# Design review: a helical minibinder against HPr

The target is the phosphocarrier protein HPr from Bacillota, a component of the bacterial sugar phosphotransferase system.

Target sequence: MVETKGVIKIPIGLHARPAVIFIQKASEFTSNIKLIKDEFEVDGKSIMGVMSLALGHGEEVTIRAEGEDEQEAVETLIKLLEELA

The site combines a largely nonpolar helical surface with neighbouring loops and a few strand residues. A 63-residue minibinder meets it with two helices.

Starting binder: SSAENYREFLKALSEVAKEARERLEELLEEGGADPETIDRVMDEFLDAADDIWFDFMRRNRRQ

Structure prediction before any mutation:
């Protein structure tokens, strides 16, 4: 199990269009992926999950991955959040 | 209230996601849908979801 923290740099936040890009990439990994904001934990492969966190610009999020590709998943998804900015 | 705005946000998102999912499932049951039709359904969903997102952020000022 791996966890890494990132900051949302997308100016409008993780709204629908970047959220779809995020879940599509996350779904390429076999690991179980969670997004965590404060006490809220959601499925990182679910558009409803991701959007329900209402992650705005400048907010911190934790990505947790558990599985065979857990390290690559976390590294790729953190990098993706920066690239979507 | 902020809590009411958030609950309405979640409800609205859930409704448009369900509608999009049902439309895609119906198309696939009819013998599959071409990529262009699938893209249109997804674009409509994303537009609706973004409208809901922007409306929520405007009302709630959660930044």

All structures are modelled, and every effect on binding is a computational judgement of the predicted interface, not a measurement. Each candidate is made from, and compared with, the parent sequence, meaning the best design so far.

## Polar positions on helix 2

The first candidate carries N60R, near the end of binder helix 2, where Asn60 has no lasting contact with HPr. It comes out ahead in the prediction and becomes the parent sequence. Arg60 forms a salt bridge with target Glu59 and a hydrogen bond to the backbone of target Ala54, so its reach and positive charge probably explain the gain. Binder Phe9 and Phe54 also settle against target Ser52 and His15, respectively.

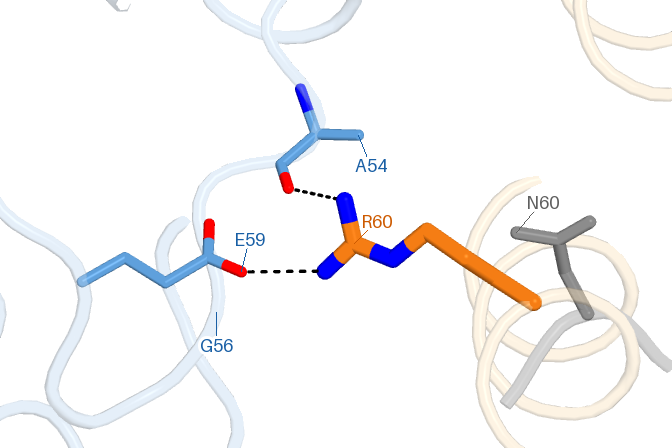
N60R, with the old side chain in gray, the new one in orange, and target Ala54, Gly56 and Glu59 in blue. Here and below, any dashes link polar atoms that lie close in one sampled model; the text follows the consensus of the predictions, so the two can differ.

D50T replaces binder Asp50, which rests against target His15 and Ala16, hydrogen-bonds to His15 and the Ala16 backbone, and forms a salt bridge with Arg17. The change is predicted to be deleterious. Thr50 only grazes these residues, and the new Phe9 and Phe54 contacts disappear, although binder Asp43 pairs with Arg17. Threonine presumably lacks the charge and reach this network needs.

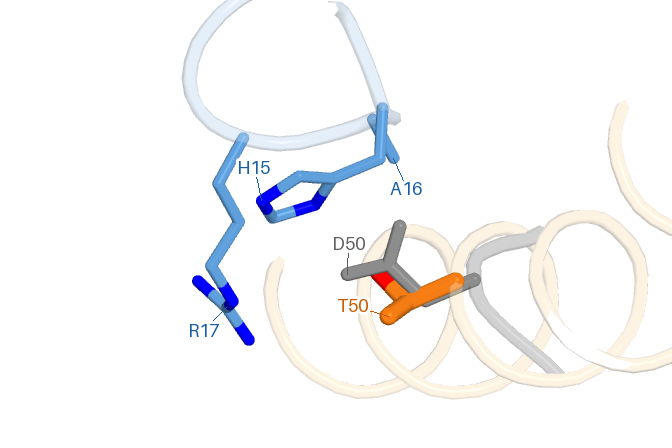
D50T beside target His15, Ala16 and Arg17.

## The face shared by both helices

L13K/A49I/W53I alters three binder residues that touch target Met51. Leu13 also meets target Met48, while Trp53 covers Gly13, Leu14, His15 and Ala54. The candidate falls far behind in the prediction, with no reliable binding arrangement. A charge among the methionines and the loss of a broad ring are plausible causes, but cannot be separated.

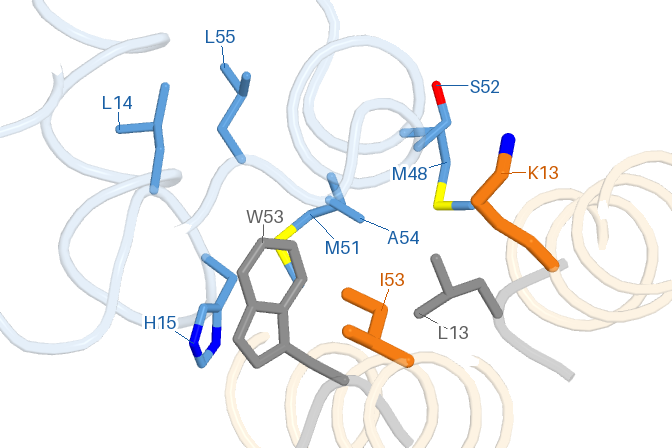
W53I and L13K with target Leu14, His15, Met48, Met51 and Ala54.

L13F/D50E/W53V changes the binder's Leu13 at the target methionines, Asp50 at His15 through Arg17, and Trp53 over the loops. It is predicted to be strongly deleterious. The binder's placement becomes uncertain, perhaps because packing and polar contacts are disturbed together.

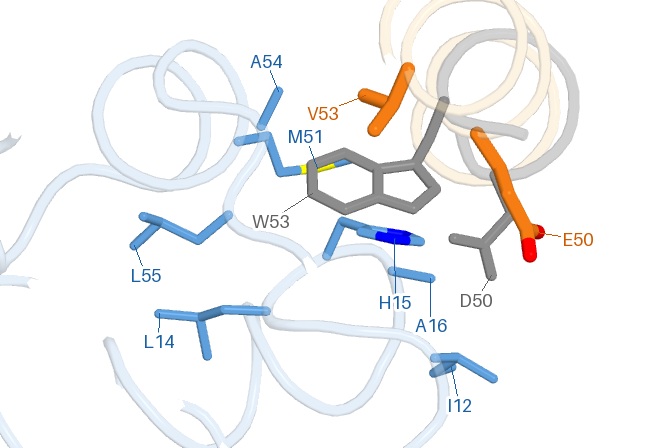
W53V and D50E near target Leu14, His15, Ala16, Met51 and Ala54.

In Y6F/F9N/D47P, binder Tyr6 and Phe9 both start against target Ser52, with Tyr6 hydrogen-bonded to its backbone, while Asp47 pairs with target Arg17. The prediction puts this candidate far behind, without a dependable model of the complex. Losing the hydroxyl, a ring or the charge could each matter, as could a proline within a helix.

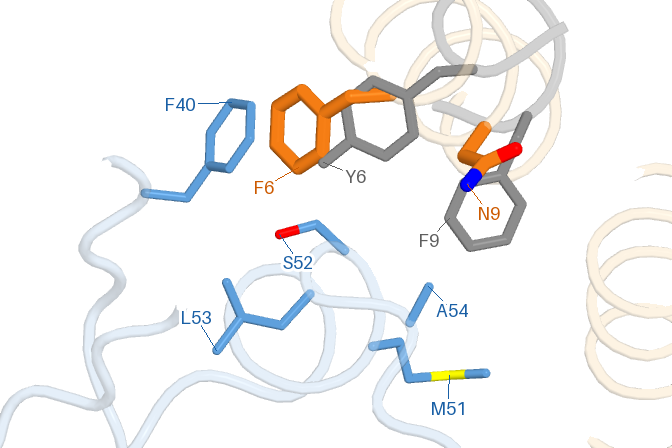
Y6F and F9N laid onto the parent's pose, with target Phe40, Met51, Ser52, Leu53 and Ala54.

## Around target His15, Ala16 and Arg17

L46V/D50E/M57S combines a longer acid in the Asp50 network with changes to binder Leu46, which lies on target Ala16, Arg17 and Val20, and binder Met57, which touches Ala54. The predicted effect is strongly deleterious. No trustworthy pose emerges; reduced nonpolar coverage may contribute.

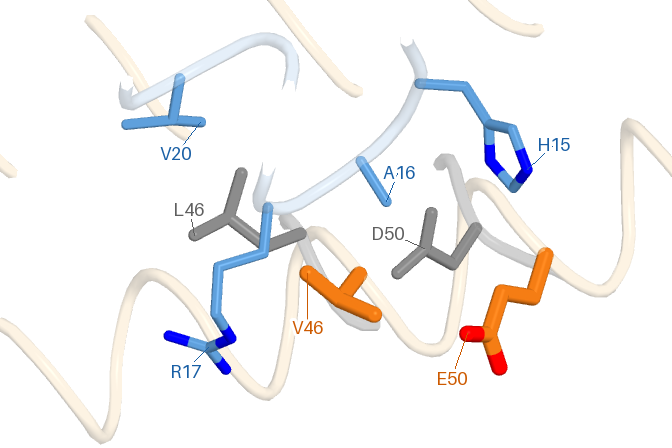
L46V and D50E facing target His15, Ala16, Arg17 and Val20.

D50A removes the binder carboxylate that engages target His15, Ala16 and Arg17. It comes out far behind in the prediction. Ala50 merely brushes Ala16, and a new salt bridge from binder Asp43 to Arg17 apparently cannot replace the lost bonds.

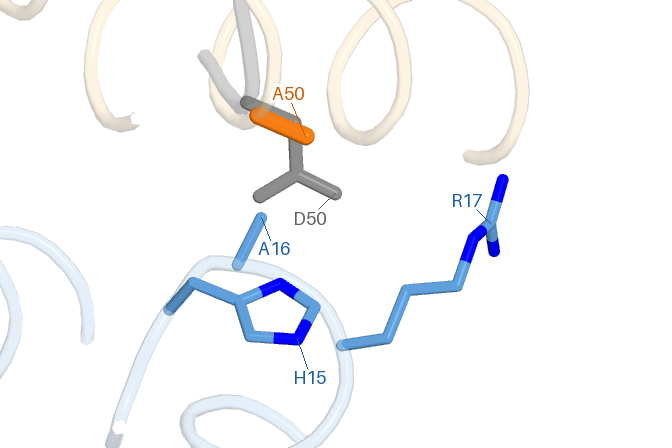
D50A with target His15, Ala16 and Arg17.

D50F/M57D/R60E puts a ring in place of that same carboxylate, and acids in place of binder Met57 and Arg60, which both contact target Ala54. Arg60 also pairs with target Glu59. This combination is predicted to be strongly deleterious, and its contacts cannot be assigned with confidence. Repulsion from Glu59 may compound the loss of Asp50.

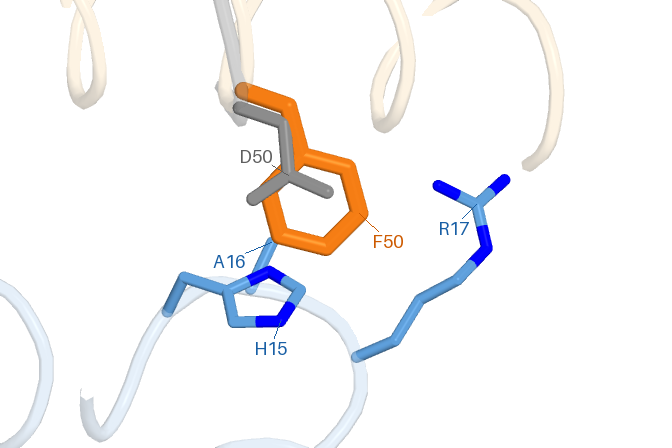
D50F superimposed on the parent's pose, beside target His15, Ala16 and Arg17.

D50K reverses the charge of the binder residue bonded to target His15, Ala16 and Arg17. In the prediction it lands far behind, with no settled placement. Lysine cannot accept the hydrogen bonds and probably repels Arg17.

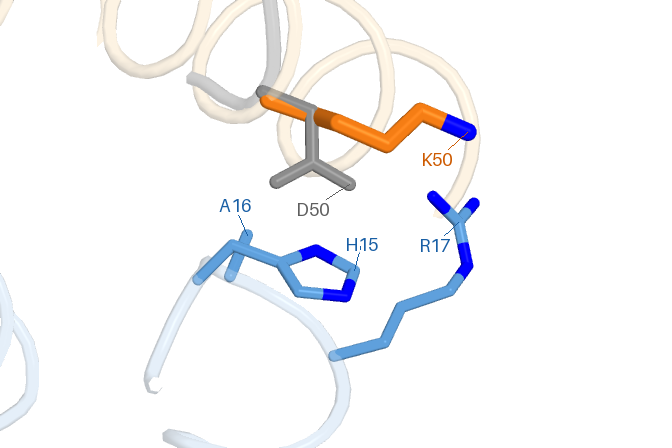
D50K laid onto the parent's pose, facing target His15, Ala16 and Arg17.

L46D introduces an acid where binder Leu46 covers target Ala16, Arg17 and Val20. The change is strongly deleterious in the prediction, leaving the binding geometry unresolved. Despite the nearby arginine, this spot seems to need nonpolar packing, and burying a carboxylate is generally costly.

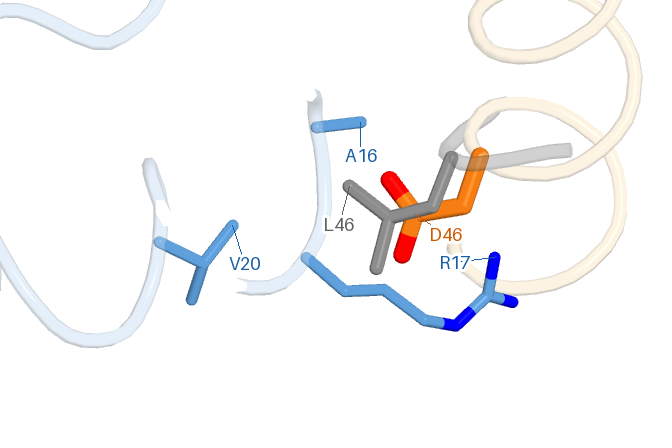
L46D overlaid on the parent's pose, near target Ala16, Arg17 and Val20.

D50H offers target His15, Ala16 and Arg17 an imidazole instead of their aspartate partner. It comes out far behind in the prediction. Binder His50 still touches and hydrogen-bonds to His15, but loses Ala16 and Arg17. Binder Asp47 loses its salt bridge and Trp53 leaves target Leu14 and Met51, though Phe9 gains target Ala54. The bulkier, largely neutral ring appears to unsettle its neighbours.

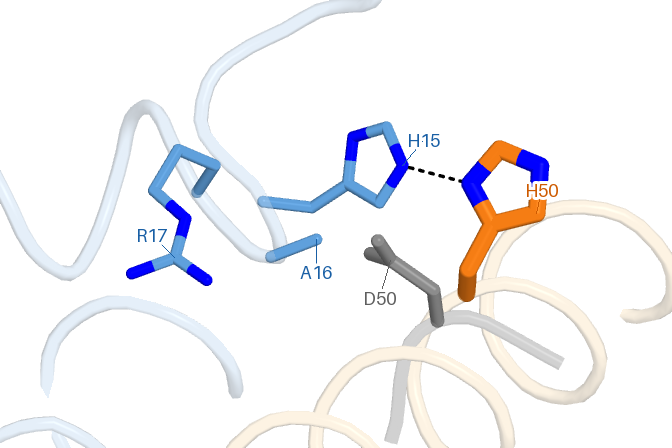
D50H next to target His15, Ala16 and Arg17.

D50E alone keeps the charge facing those same target residues and adds a methylene. It is predicted to be deleterious. Glu50 retains the His15 hydrogen bond, the local packing and the Arg17 salt bridge, but the Ala16 backbone bond goes, as does binder Phe54's contact with His15. Aspartate's length evidently matters alongside its charge.

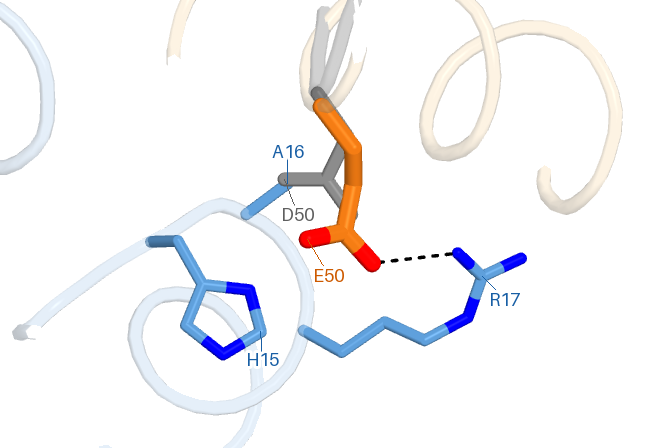
D50E against target His15, Ala16 and Arg17.

## The methionine patch and the wider scaffold

W53F shrinks the binder ring lying across target Gly13, Leu14, His15, Met51 and Ala54. The change is predicted to be beneficial and joins N60R in the parent sequence. Phe53 keeps all of these but Gly13, while binder Phe9 gains Ala54 and binder Ala49 loosens from Met51. The smaller ring may fit more easily, but the contacts do not clearly explain the gain.

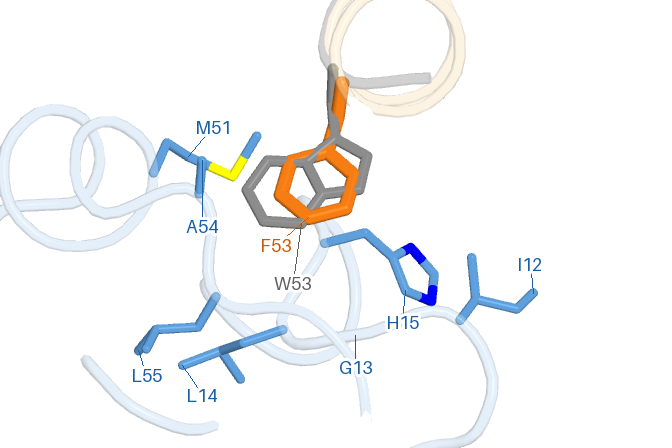
W53F among target Gly13, Leu14, His15, Met51 and Ala54.

I38V trims binder Ile38, a helix 2 residue with no persistent target contact. It is predicted to be neutral and is not carried forward. Val38 also stays off the interface, which likely accounts for the result.

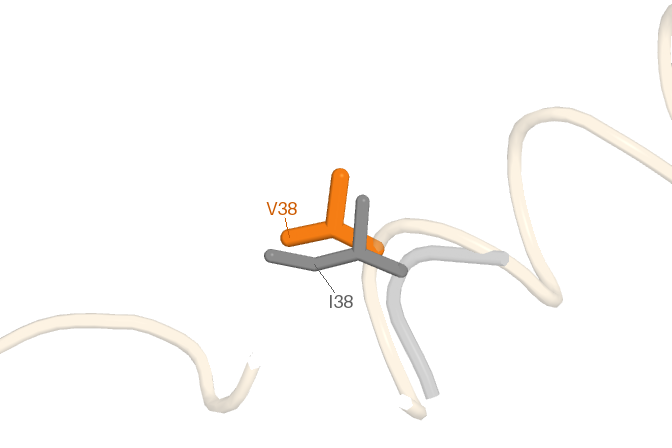
I38V, with no target residue near enough to draw.

F9Y adds a hydroxyl to binder Phe9, now resting on target Met51 and Ala54. This candidate drops far behind in the prediction. Tyr9 keeps Ala54 and hydrogen-bonds to the Met51 backbone. Binder Phe45 and Ala49 gain Met51, but Phe53 trades target Leu14 and Met51 for Leu55, and Asp50 loses its bond to the target Ala16 backbone. Accommodating the hydroxyl may shift the binder away from more valuable contacts.

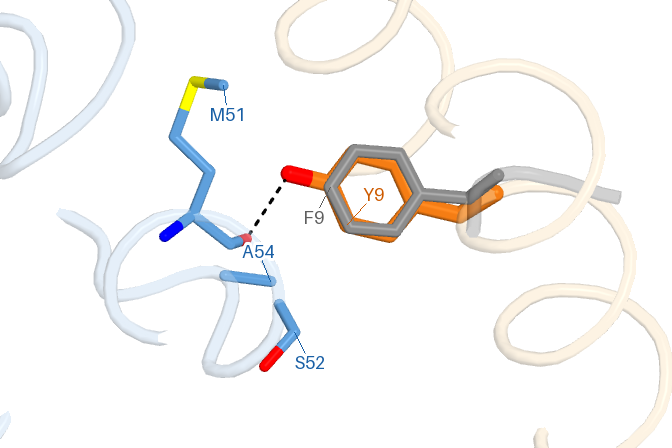
F9Y with target Met51, Ser52 and Ala54.

A17N places an amide on binder helix 1, where Ala17 touches target Met48. It comes out about level in the prediction, so the parent sequence keeps alanine. Asn17 makes the same contact, suggesting some spare room here.

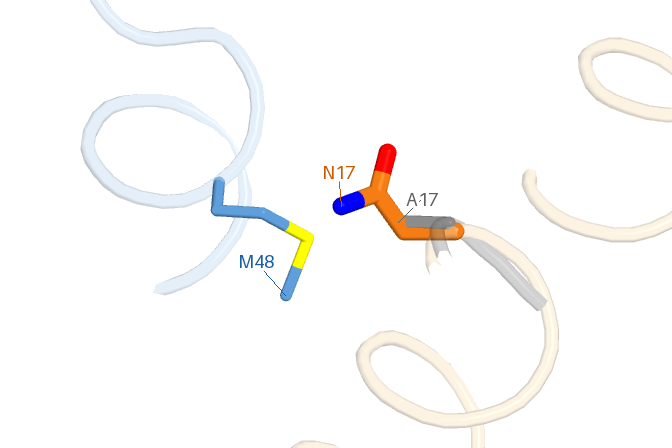
A17N beside target Met48.

L13I/D47S/D50E changes binder Leu13, on target Met48 and Met51, together with Asp47 and Asp50, both paired with target Arg17. The set is predicted to be strongly deleterious, and no convincing pose results. D50E was unfavorable alone, and a lost charge or altered branching may add to its cost.

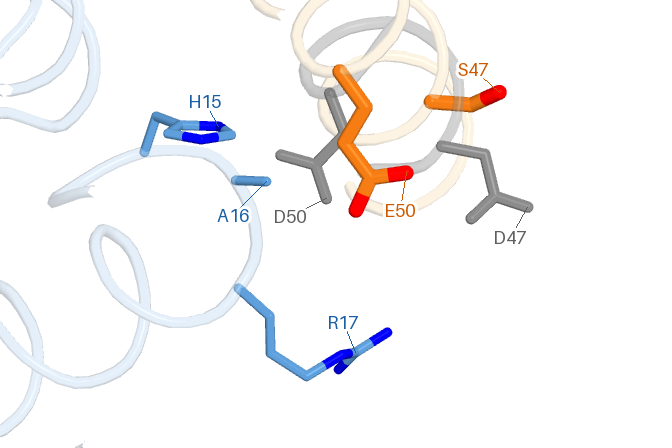
D50E and D47S near target His15, Ala16 and Arg17.

A49L/F56Y/M57L enlarges binder Ala49, which only skims target Ala16 and Met51, and replaces binder Phe56 and Met57, both against target Ala54. It comes out ahead in the prediction, and all three changes are kept. Leu49 packs against Ala16 and Met51, while Tyr56 and Leu57 retain Ala54. Binder Tyr6, Leu13 and Phe53 gain target Phe40, Ser52 and Gly13, respectively, and Phe9 loses Met51. Leucine plausibly fills a gap, but no candidate isolates its contribution.

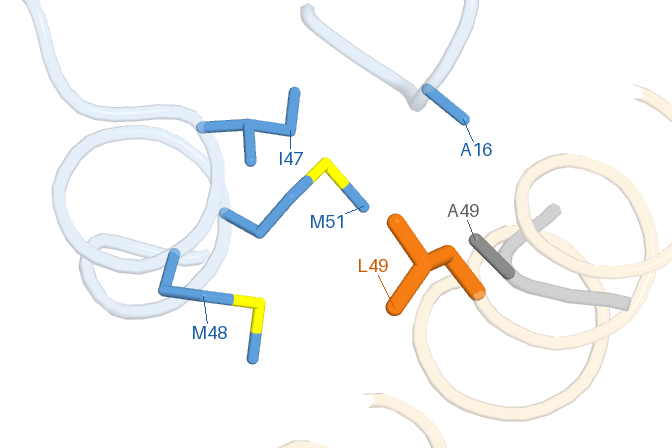
A49L among target Ala16, Ile47, Met48 and Met51.

## The interface as a whole

The best design carries A49L/W53F/F56Y/M57L/N60R. It comes out far ahead of the starting binder in the prediction, with a confidently modelled interface.

Final binder: SSAENYREFLKALSEVAKEARERLEELLEEGGADPETIDRVMDEFLDALDDIFFDYLRRRRRQ

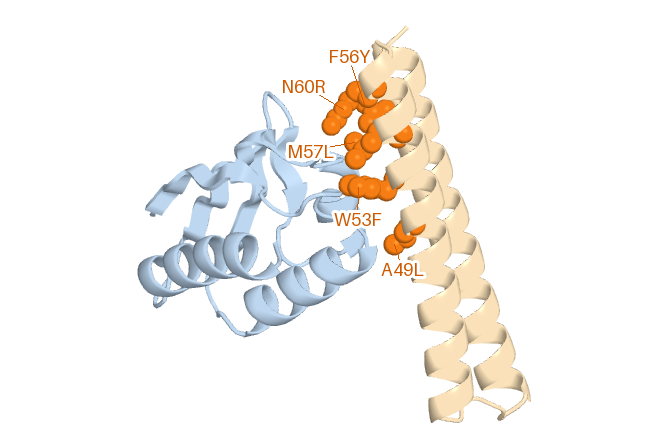
The final complex, with HPr in pale blue, the binder in pale orange and side chains that differ from the start as orange spheres.

The predictions most clearly favor aspartate at binder position 50, facing target His15, Ala16 and Arg17. Every replacement tried falls behind, even glutamate. Binder Asp43 and Asp47 also pair with Arg17, though neither is tested alone. At the rim, binder Arg60 is favored opposite target Glu59, despite sitting near target Lys37.

Between and beside these charges, the predictions favor nonpolar binder side chains: Leu46, phenylalanine over tryptophan at 53, and phenylalanine over tyrosine at 9. Leu49, Tyr56 and Leu57 are supported as a set, while Tyr6 and Leu13 make contacts probed only in combinations. The changes to avoid are replacing Asp50, placing an acid at 46 and adding a hydroxyl to Phe9, along with combinations that remove the aromatic ring at 53.